The target is an anti-sigma factor antagonist from Bacillota, a member of a protein family that helps regulate bacterial sigma factors. The site of interest is mostly helical, with hydrophobic side chains lying among serines and positively charged residues.

Target sequence: MNVTERTVGDIAIVAIEGRLDANTSGVLEGTFVQLVEQGRTKFIFNLSKLDYVSSAGLRILLVAAKKMKALKGSLALIEMTDNVREVFDMSGFSAIFSIYATEAEATQALSE

The starting design is a 68-residue minibinder: QSFPGVRFVFPFEAEGEEAYLTEDGRILELRDEDGNVVAAYDALQSPPSIRRRVRRRFRRLLRKWLDQ

A model of the two together, with the target as the first chain:
Amino acid sequence: MNVTERTVGDIAIVAIEGRLDANTSGVLEGTFVQLVEQGRTKFIFNLSKLDYVSSAGLRILLVAAKKMKALKGSLALIEMTDNVREVFDMSGFSAIFSIYATEAEATQALSE
Amino acid sequence: QSFPGVRFVFPFEAEGEEAYLTEDGRILELRDEDGNVVAAYDALQSPPSIRRRVRRRFRRLLRKWLDQ
């Protein structure tokens, strides 16, 4: 699993590639924590290359959402594949997150 | 545990209730503060009315957990 990051304005864009599960979630968590420690409070997680997500993977996304809520920041998920979207829908998680089809839509929403 | 052979990954806990979810998110189990299973569903096998009711209760628990 790979995690890459870039910045657009004050928004950190984190791309997640491969499998997000109990064995790999620490990579995403470490990257997220480091960015938060640097003072970042607006995040977009790009899921376009995420092939698989488990419940442990979903937990890390929820922890990130919880942290952003506590900091009065923002977290959006973009470009979810159909397979990942189905897992979110079955688990009832879709209503918890701000989900957009594209980075442009998410960037516009978070630029408030 | 209501479903033999299924491993729950981790609990979500708020206000004396806990939610346990399988790794793939298919089976959800809600337990009270004494550990009794009070609701459960299989996302593919349970009747739609049961899935909706249990999922709604889980979502409320999760929102409370997010607010802690």

No assay stands behind what follows, since both the structures and the outcomes are computed. Each mutant is compared with its parent, the best design up to that point.

## Arg63Ile

Q: The starting design has no reliably modelled position on the target, so Arg63, in the binder's helix, has no known contacts. What does isoleucine do there?

A: Computed binding stays about the same, and the parent is kept. The binder's placement remains uncertain, leaving no contacts to interpret.

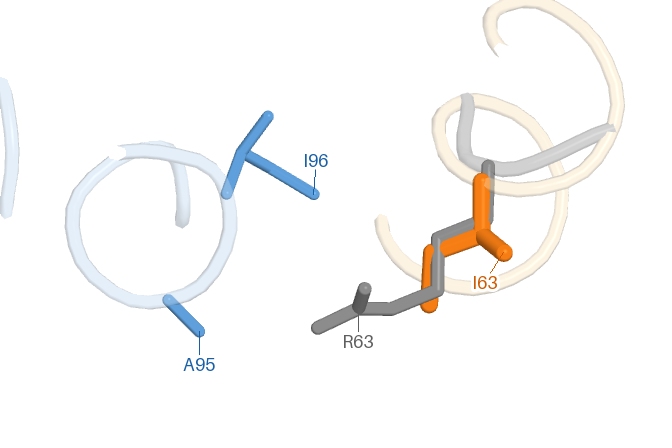
Binder Arg63Ile is shown with target Ala95 and Ile96, with the old side chain gray, the new one orange and target residues blue. Each close-up shows one of several predicted models, with close polar atoms joined by dashes; the text follows the consensus of the predictions, so the two can differ.

## Glu23Asn

Q: Binder Glu23 sits in a loop, with no partner that can be assigned. What happens with the shorter, neutral asparagine?

A: The replacement is predicted to impair binding and is dropped. Neither version docks convincingly, so contacts cannot explain the difference.

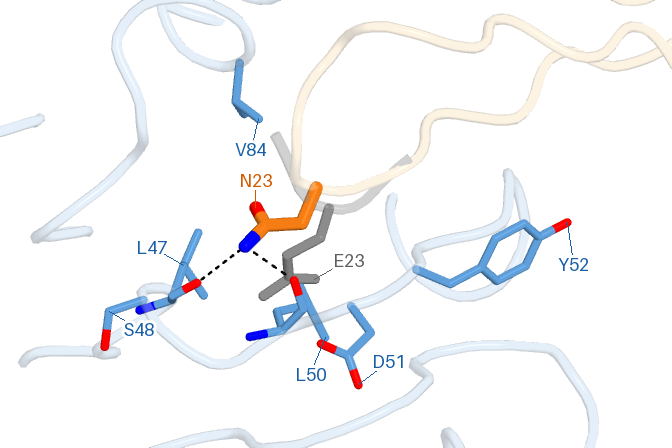
Binder Glu23Asn is shown with target residues including Asp51, Tyr52 and Val84, with the old binder laid onto the new pose.

## Glu23Thr

Q: How does threonine, small and branched, fare in place of the same loop glutamate?

A: Computed binding goes down, so Glu23 stays. The complex is still poorly defined, but asparagine and threonine both give up length and negative charge, and either property might matter.

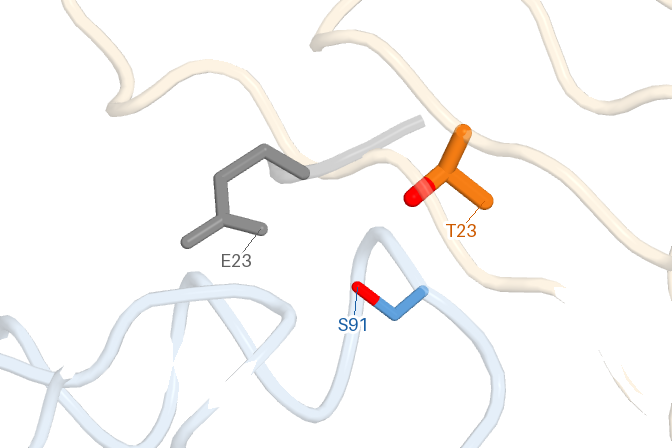
Binder Glu23Thr appears with target Ser91, with the old binder laid onto the new pose.

## Arg55Leu

Q: Arg55, in the binder's helix, has no dependable contacts in the parent. What comes of a hydrophobic leucine here?

A: Predicted binding is essentially unchanged, and the replacement is not kept. The leucine only grazes target Met90 and Ser91, probably burying too little surface to count.

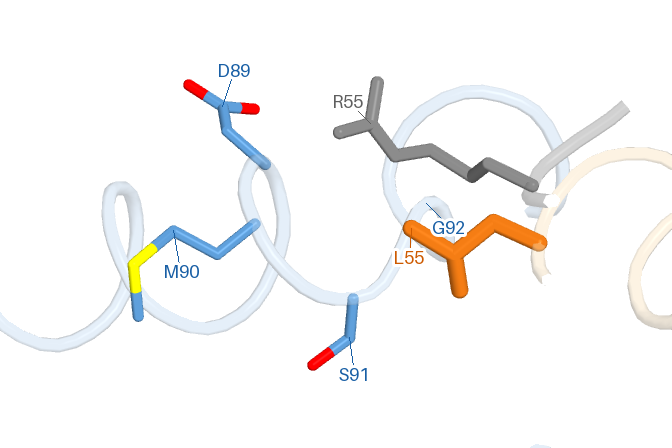
Binder Arg55Leu is drawn with target Asp89, Met90, Ser91 and Gly92.

## Glu33Asp

Q: Binder Glu33 is another loop residue without an established partner. Does shortening it to aspartate matter?

A: The model sees little difference, and the parent stands. The charge is conserved, and the binder's position remains unresolved.

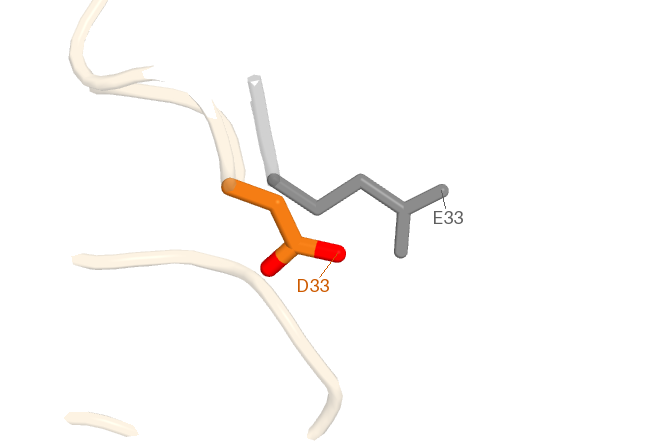
Binder Glu33Asp is shown with no target residue near enough to draw.

## Gly25Ala

Q: Gly25 lies in a binder loop, also with no assignable contacts. What follows from adding a methyl group to make alanine?

A: Computed binding goes up sharply, and this mutant becomes the parent. The binder now has a defined position, with Ala25 brushing target Val87, Met90 and Ser91. Such light contact hardly explains so large a gain. Alanine allows fewer backbone conformations than glycine, so it may steady the loop in a shape that suits the target.

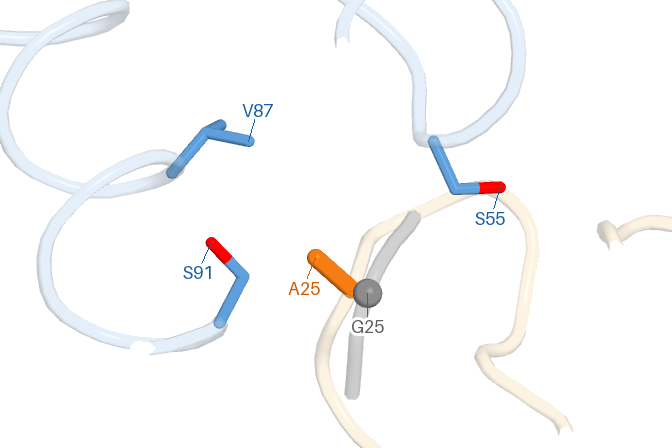
Binder Gly25Ala is shown with target Ser55, Val87 and Ser91.

## Leu21Phe

Q: Leu21, on the binder's second strand, rests against target Ser55. How does a larger, aromatic phenylalanine compare?

A: This mutant is predicted to bind more weakly, so leucine stays. The ring keeps the contact with target Ser55 and also reaches target Ser91 and Phe93. Touching more residues does not guarantee a better fit, and the rigid ring may crowd this spot.

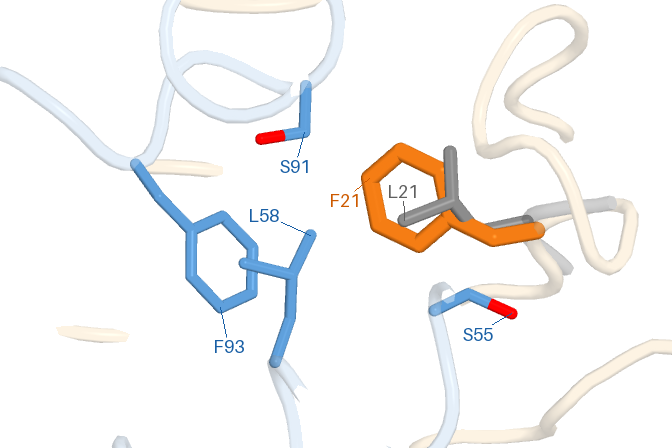
Binder Leu21Phe appears with target Ser55, Leu58, Ser91 and Phe93.

## Asp67Tyr

Q: At the end of the binder's helix, Asp67 lies against target Lys69 and forms a salt bridge with it. What does tyrosine do in its place?

A: The replacement is computed to be unfavorable and is set aside. Tyrosine still touches target Lys69, with a hydrogen bond instead of the salt bridge. The contacts do not settle the cause, though a bulky ring may sit awkwardly at this helix end.

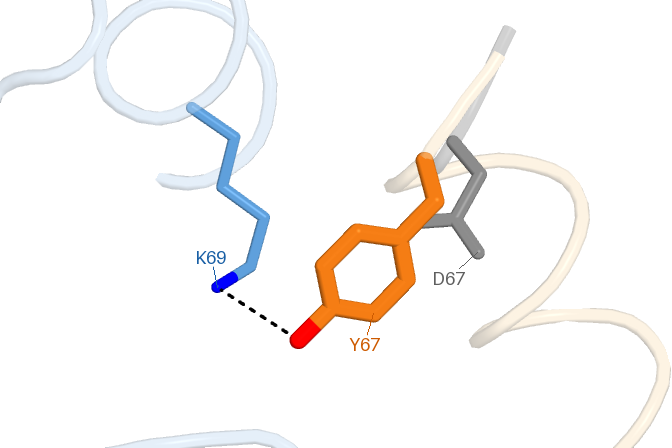
Binder Asp67Tyr is drawn with target Lys69.

## Pro11Leu

Q: Pro11, on the binder's first strand, makes no consistent contact with the target. What if it becomes leucine?

A: Leucine is predicted to improve binding, and it joins Ala25 in the parent. It packs against target Phe93, and other contacts rearrange. Binder Val9 now meets target Ser55, while binder Phe10 and Ala25 gain backbone hydrogen bonds to target Arg59 and Ser55, respectively. Binder Val6 lets go of target Ser55, Ala56 and Arg59.

The benefit may come from the new hydrophobic contact, from freeing the strand of proline's restrictive ring, or from both.

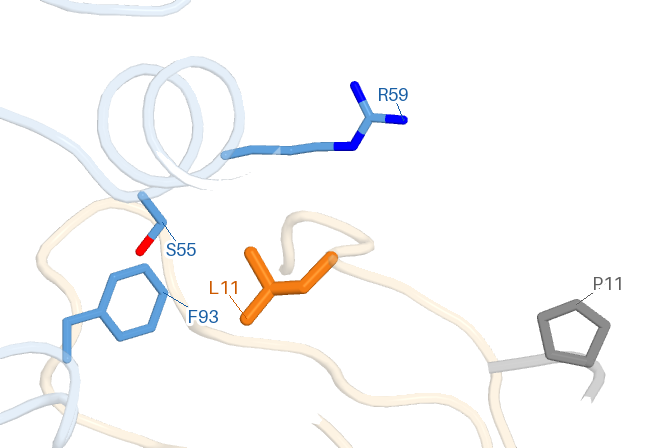
Binder Pro11Leu is shown with target Ser55, Arg59 and Phe93, with the old binder laid onto the new pose.

## Trp65Arg

Q: Trp65, in the binder's helix, packs against target Leu62 and Lys66 and has a backbone hydrogen bond to that lysine. What is the effect of arginine?

A: By the model, this mutant is much less likely to bind, and tryptophan is retained. Arginine finds no lasting contact, the binder shifts, and its Ala25 loses the hydrogen bond to target Ser55. The broad tryptophan ring probably anchors the helix, a job ill suited to a positive side chain beside a leucine and a lysine.

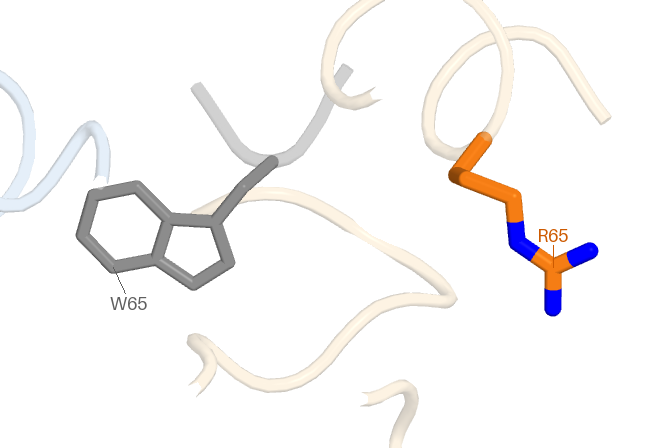
Binder Trp65Arg is shown with the old binder laid onto the new pose and no target residue near enough to draw.

## Leu66Ala

Q: Next along the helix, binder Leu66 leans on target Lys66. What happens when it is trimmed to alanine?

A: Computed binding falls steeply, so the parent is kept. The model can no longer place the binder with confidence. Lysine has a hydrocarbon stem beneath its charged tip, and leucine plausibly covers that stem in a way alanine cannot.

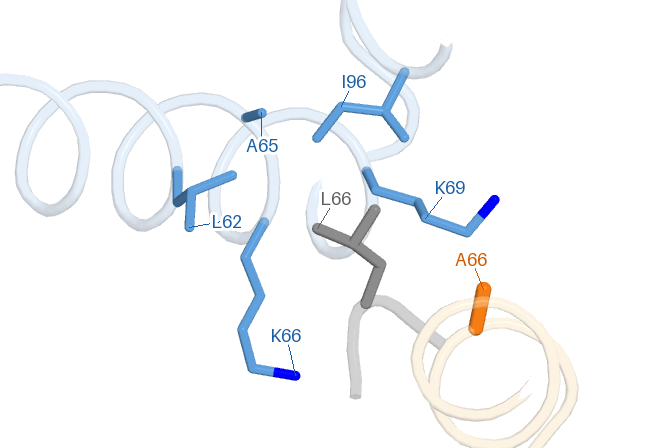
Binder Leu66Ala is laid onto the parent's pose, with target Leu62, Ala65, Lys66, Lys69 and Ile96.

## Asp67Asn

Q: Binder Asp67 still forms its salt bridge with target Lys69. How does asparagine, similar in size but uncharged, compare?

A: Predicted binding holds about level, and aspartate remains. Asparagine lies against target Lys69 and hydrogen-bonds to it. The charge therefore seems dispensable, which points to bulk as the likelier trouble with tyrosine.

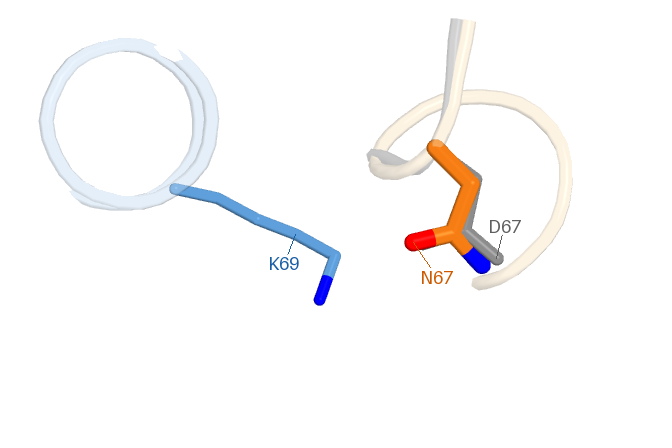
Binder Asp67Asn appears with target Lys69.

## Glu23Leu

Q: In the current parent, binder Glu23 makes backbone hydrogen bonds with target Ser55. What does leucine do in this loop?

A: It is predicted to impair binding severely and is discarded. No trustworthy docking remains. Backbone bonds alone do not explain a side-chain preference, but asparagine, threonine and leucine all remove the carboxylate. That group may help position the loop or complement the target's polar surface.

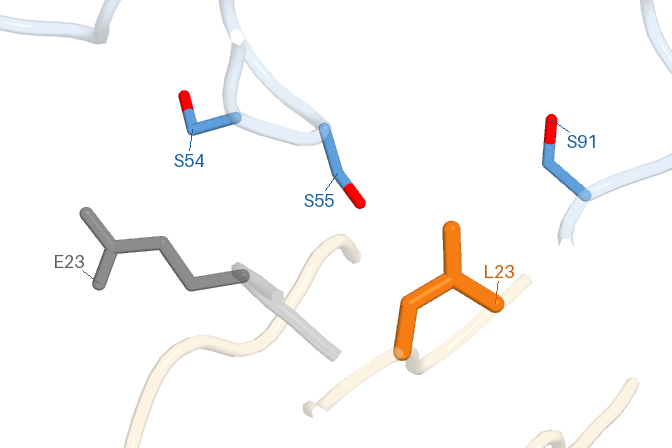
Binder Glu23Leu is laid onto the parent's pose, with target Ser54, Ser55 and Ser91.

## Phe10Lys

Q: Phe10, on the binder's first strand, has a backbone hydrogen bond to target Arg59. What comes of exchanging its ring for a charged lysine?

A: The exchange is computed to be roughly neutral and is not carried forward. The hydrogen bond persists, binder Leu11 gains contact with target Arg59, and binder Arg55 loses its packing against target Met90. The position probably tolerates lysine because it works through its backbone.

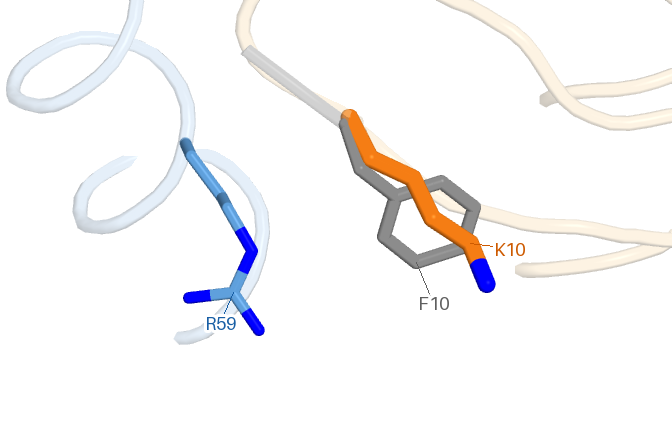
Binder Phe10Lys is drawn with target Arg59.

## Arg59Leu

Q: The binder's own Arg59, in its helix, only skims target Gly92 and Ala95. How does leucine fare there?

A: The mutant is predicted to bind more tightly and becomes the parent. Leu59 settles against target Ala95. Elsewhere, binder Glu23 gains contact with target Ser54, and binder Arg55 moves its packing from target Met90 to Gly92. A compact nonpolar side chain likely matches the target's alanine better than a long, charged one.

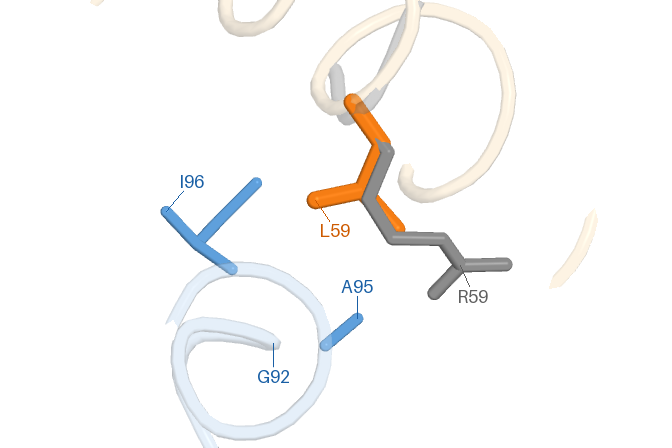
Binder Arg59Leu is shown with target Gly92, Ala95 and Ile96.

## Thr22Ser

Q: Thr22, on the binder's second strand, makes a backbone hydrogen bond to target Ser55. Does removing a methyl group to give serine change anything?

A: Computed binding hardly moves, and threonine stays. Serine preserves the bond, although binder Glu23 no longer packs against target Ser54. The methyl group appears to contribute little.

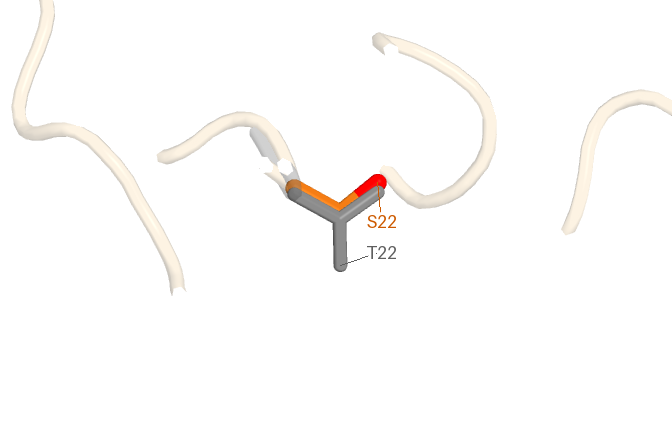
Binder Thr22Ser is shown with no target residue close enough to include.

## Phe10Tyr

Q: Binder Phe10 retains its backbone hydrogen bond to target Arg59. What is the effect of tyrosine, which adds a hydroxyl to the ring?

A: The mutant is predicted to bind about as well as the parent, which is kept. Tyrosine makes only glancing contact with target Arg59, suggesting that even the backbone bond here is not essential.

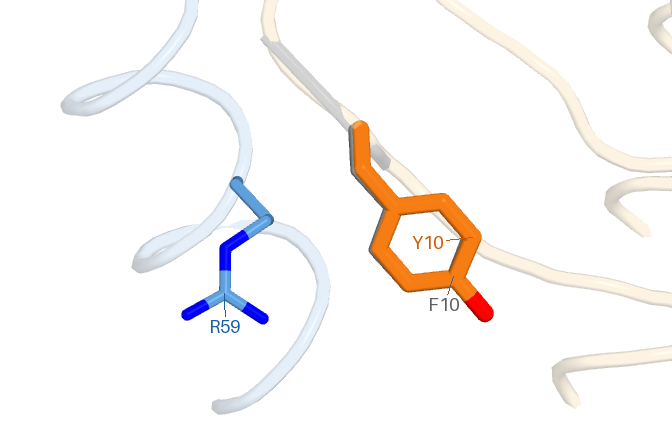
Binder Phe10Tyr appears with target Arg59.

## Leu66Asp

Q: Binder Leu66 still rests on target Lys66. What happens when a negatively charged aspartate takes its place?

A: The replacement is computed to be strongly unfavorable, and leucine stays. The binder loses its well-defined position despite the chance to pair opposite charges. As with alanine, the likely cost is lost hydrophobic packing, and aspartate may also destabilize the helix.

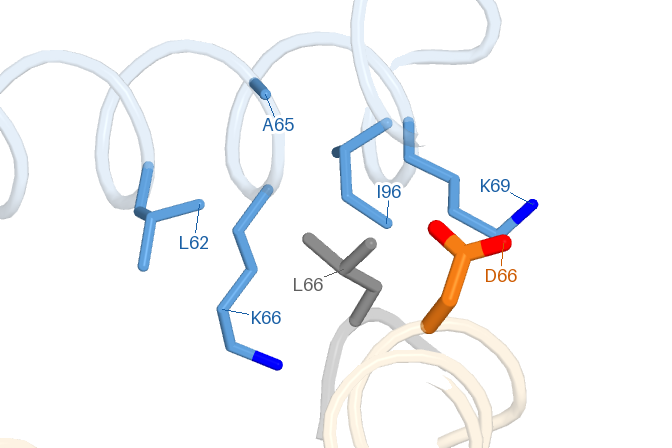
Binder Leu66Asp is laid onto the parent's pose, with target Leu62, Ala65, Lys66, Lys69 and Ile96.

## The resulting design

The best design overall is Pro11Leu/Gly25Ala/Arg59Leu. It has a confidently modelled interface and is predicted to bind far more tightly than the start.

Its sequence is: QSFPGVRFVFLFEAEGEEAYLTEDARILELRDEDGNVVAAYDALQSPPSIRRRVRRRFLRLLRKWLDQ

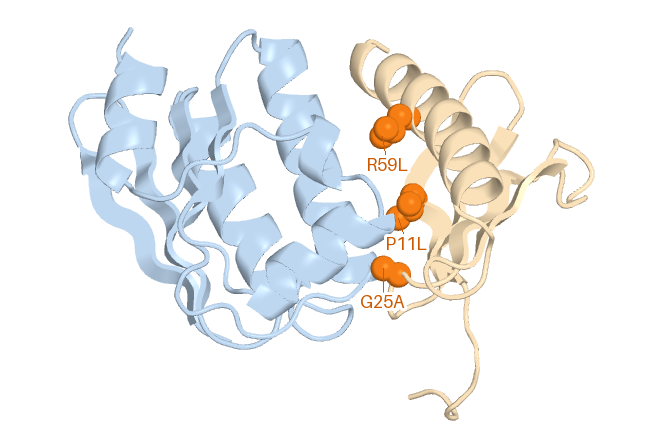
The whole final complex is shown with the target pale blue, the binder pale orange and the side chains of Pro11Leu/Gly25Ala/Arg59Leu as orange spheres.

## What this target wants from a binder

The predictions favor a helix that presents a hydrophobic face. Binder Trp65 covers target Leu62, Val63 and Lys66, binder Leu66 also rests on that lysine, and binder Leu59 meets target Ala95. Binder Phe58 and Leu62 extend this face over target Phe93, Leu62 and Ile96, though no mutant tests those two positions.

On the binder's strands and the adjoining loop, the model prefers leucine to proline at 11, against target Phe93, and alanine to glycine at 25. Glutamate is the favored residue of those tried at 23, and in the final design it hydrogen-bonds to target Ser54. Binder residues 22, 23 and 25 hold target Ser55 through backbone hydrogen bonds. There is some freedom at binder positions 10 and 22, and position 67 accepts either aspartate or asparagine opposite target Lys69.

The predictions argue against phenylalanine at binder position 21 and tyrosine at 67. They argue most strongly against trading the binder's Glu23 for leucine, or giving up its large hydrophobic side chains at 65 and 66 for small or charged ones.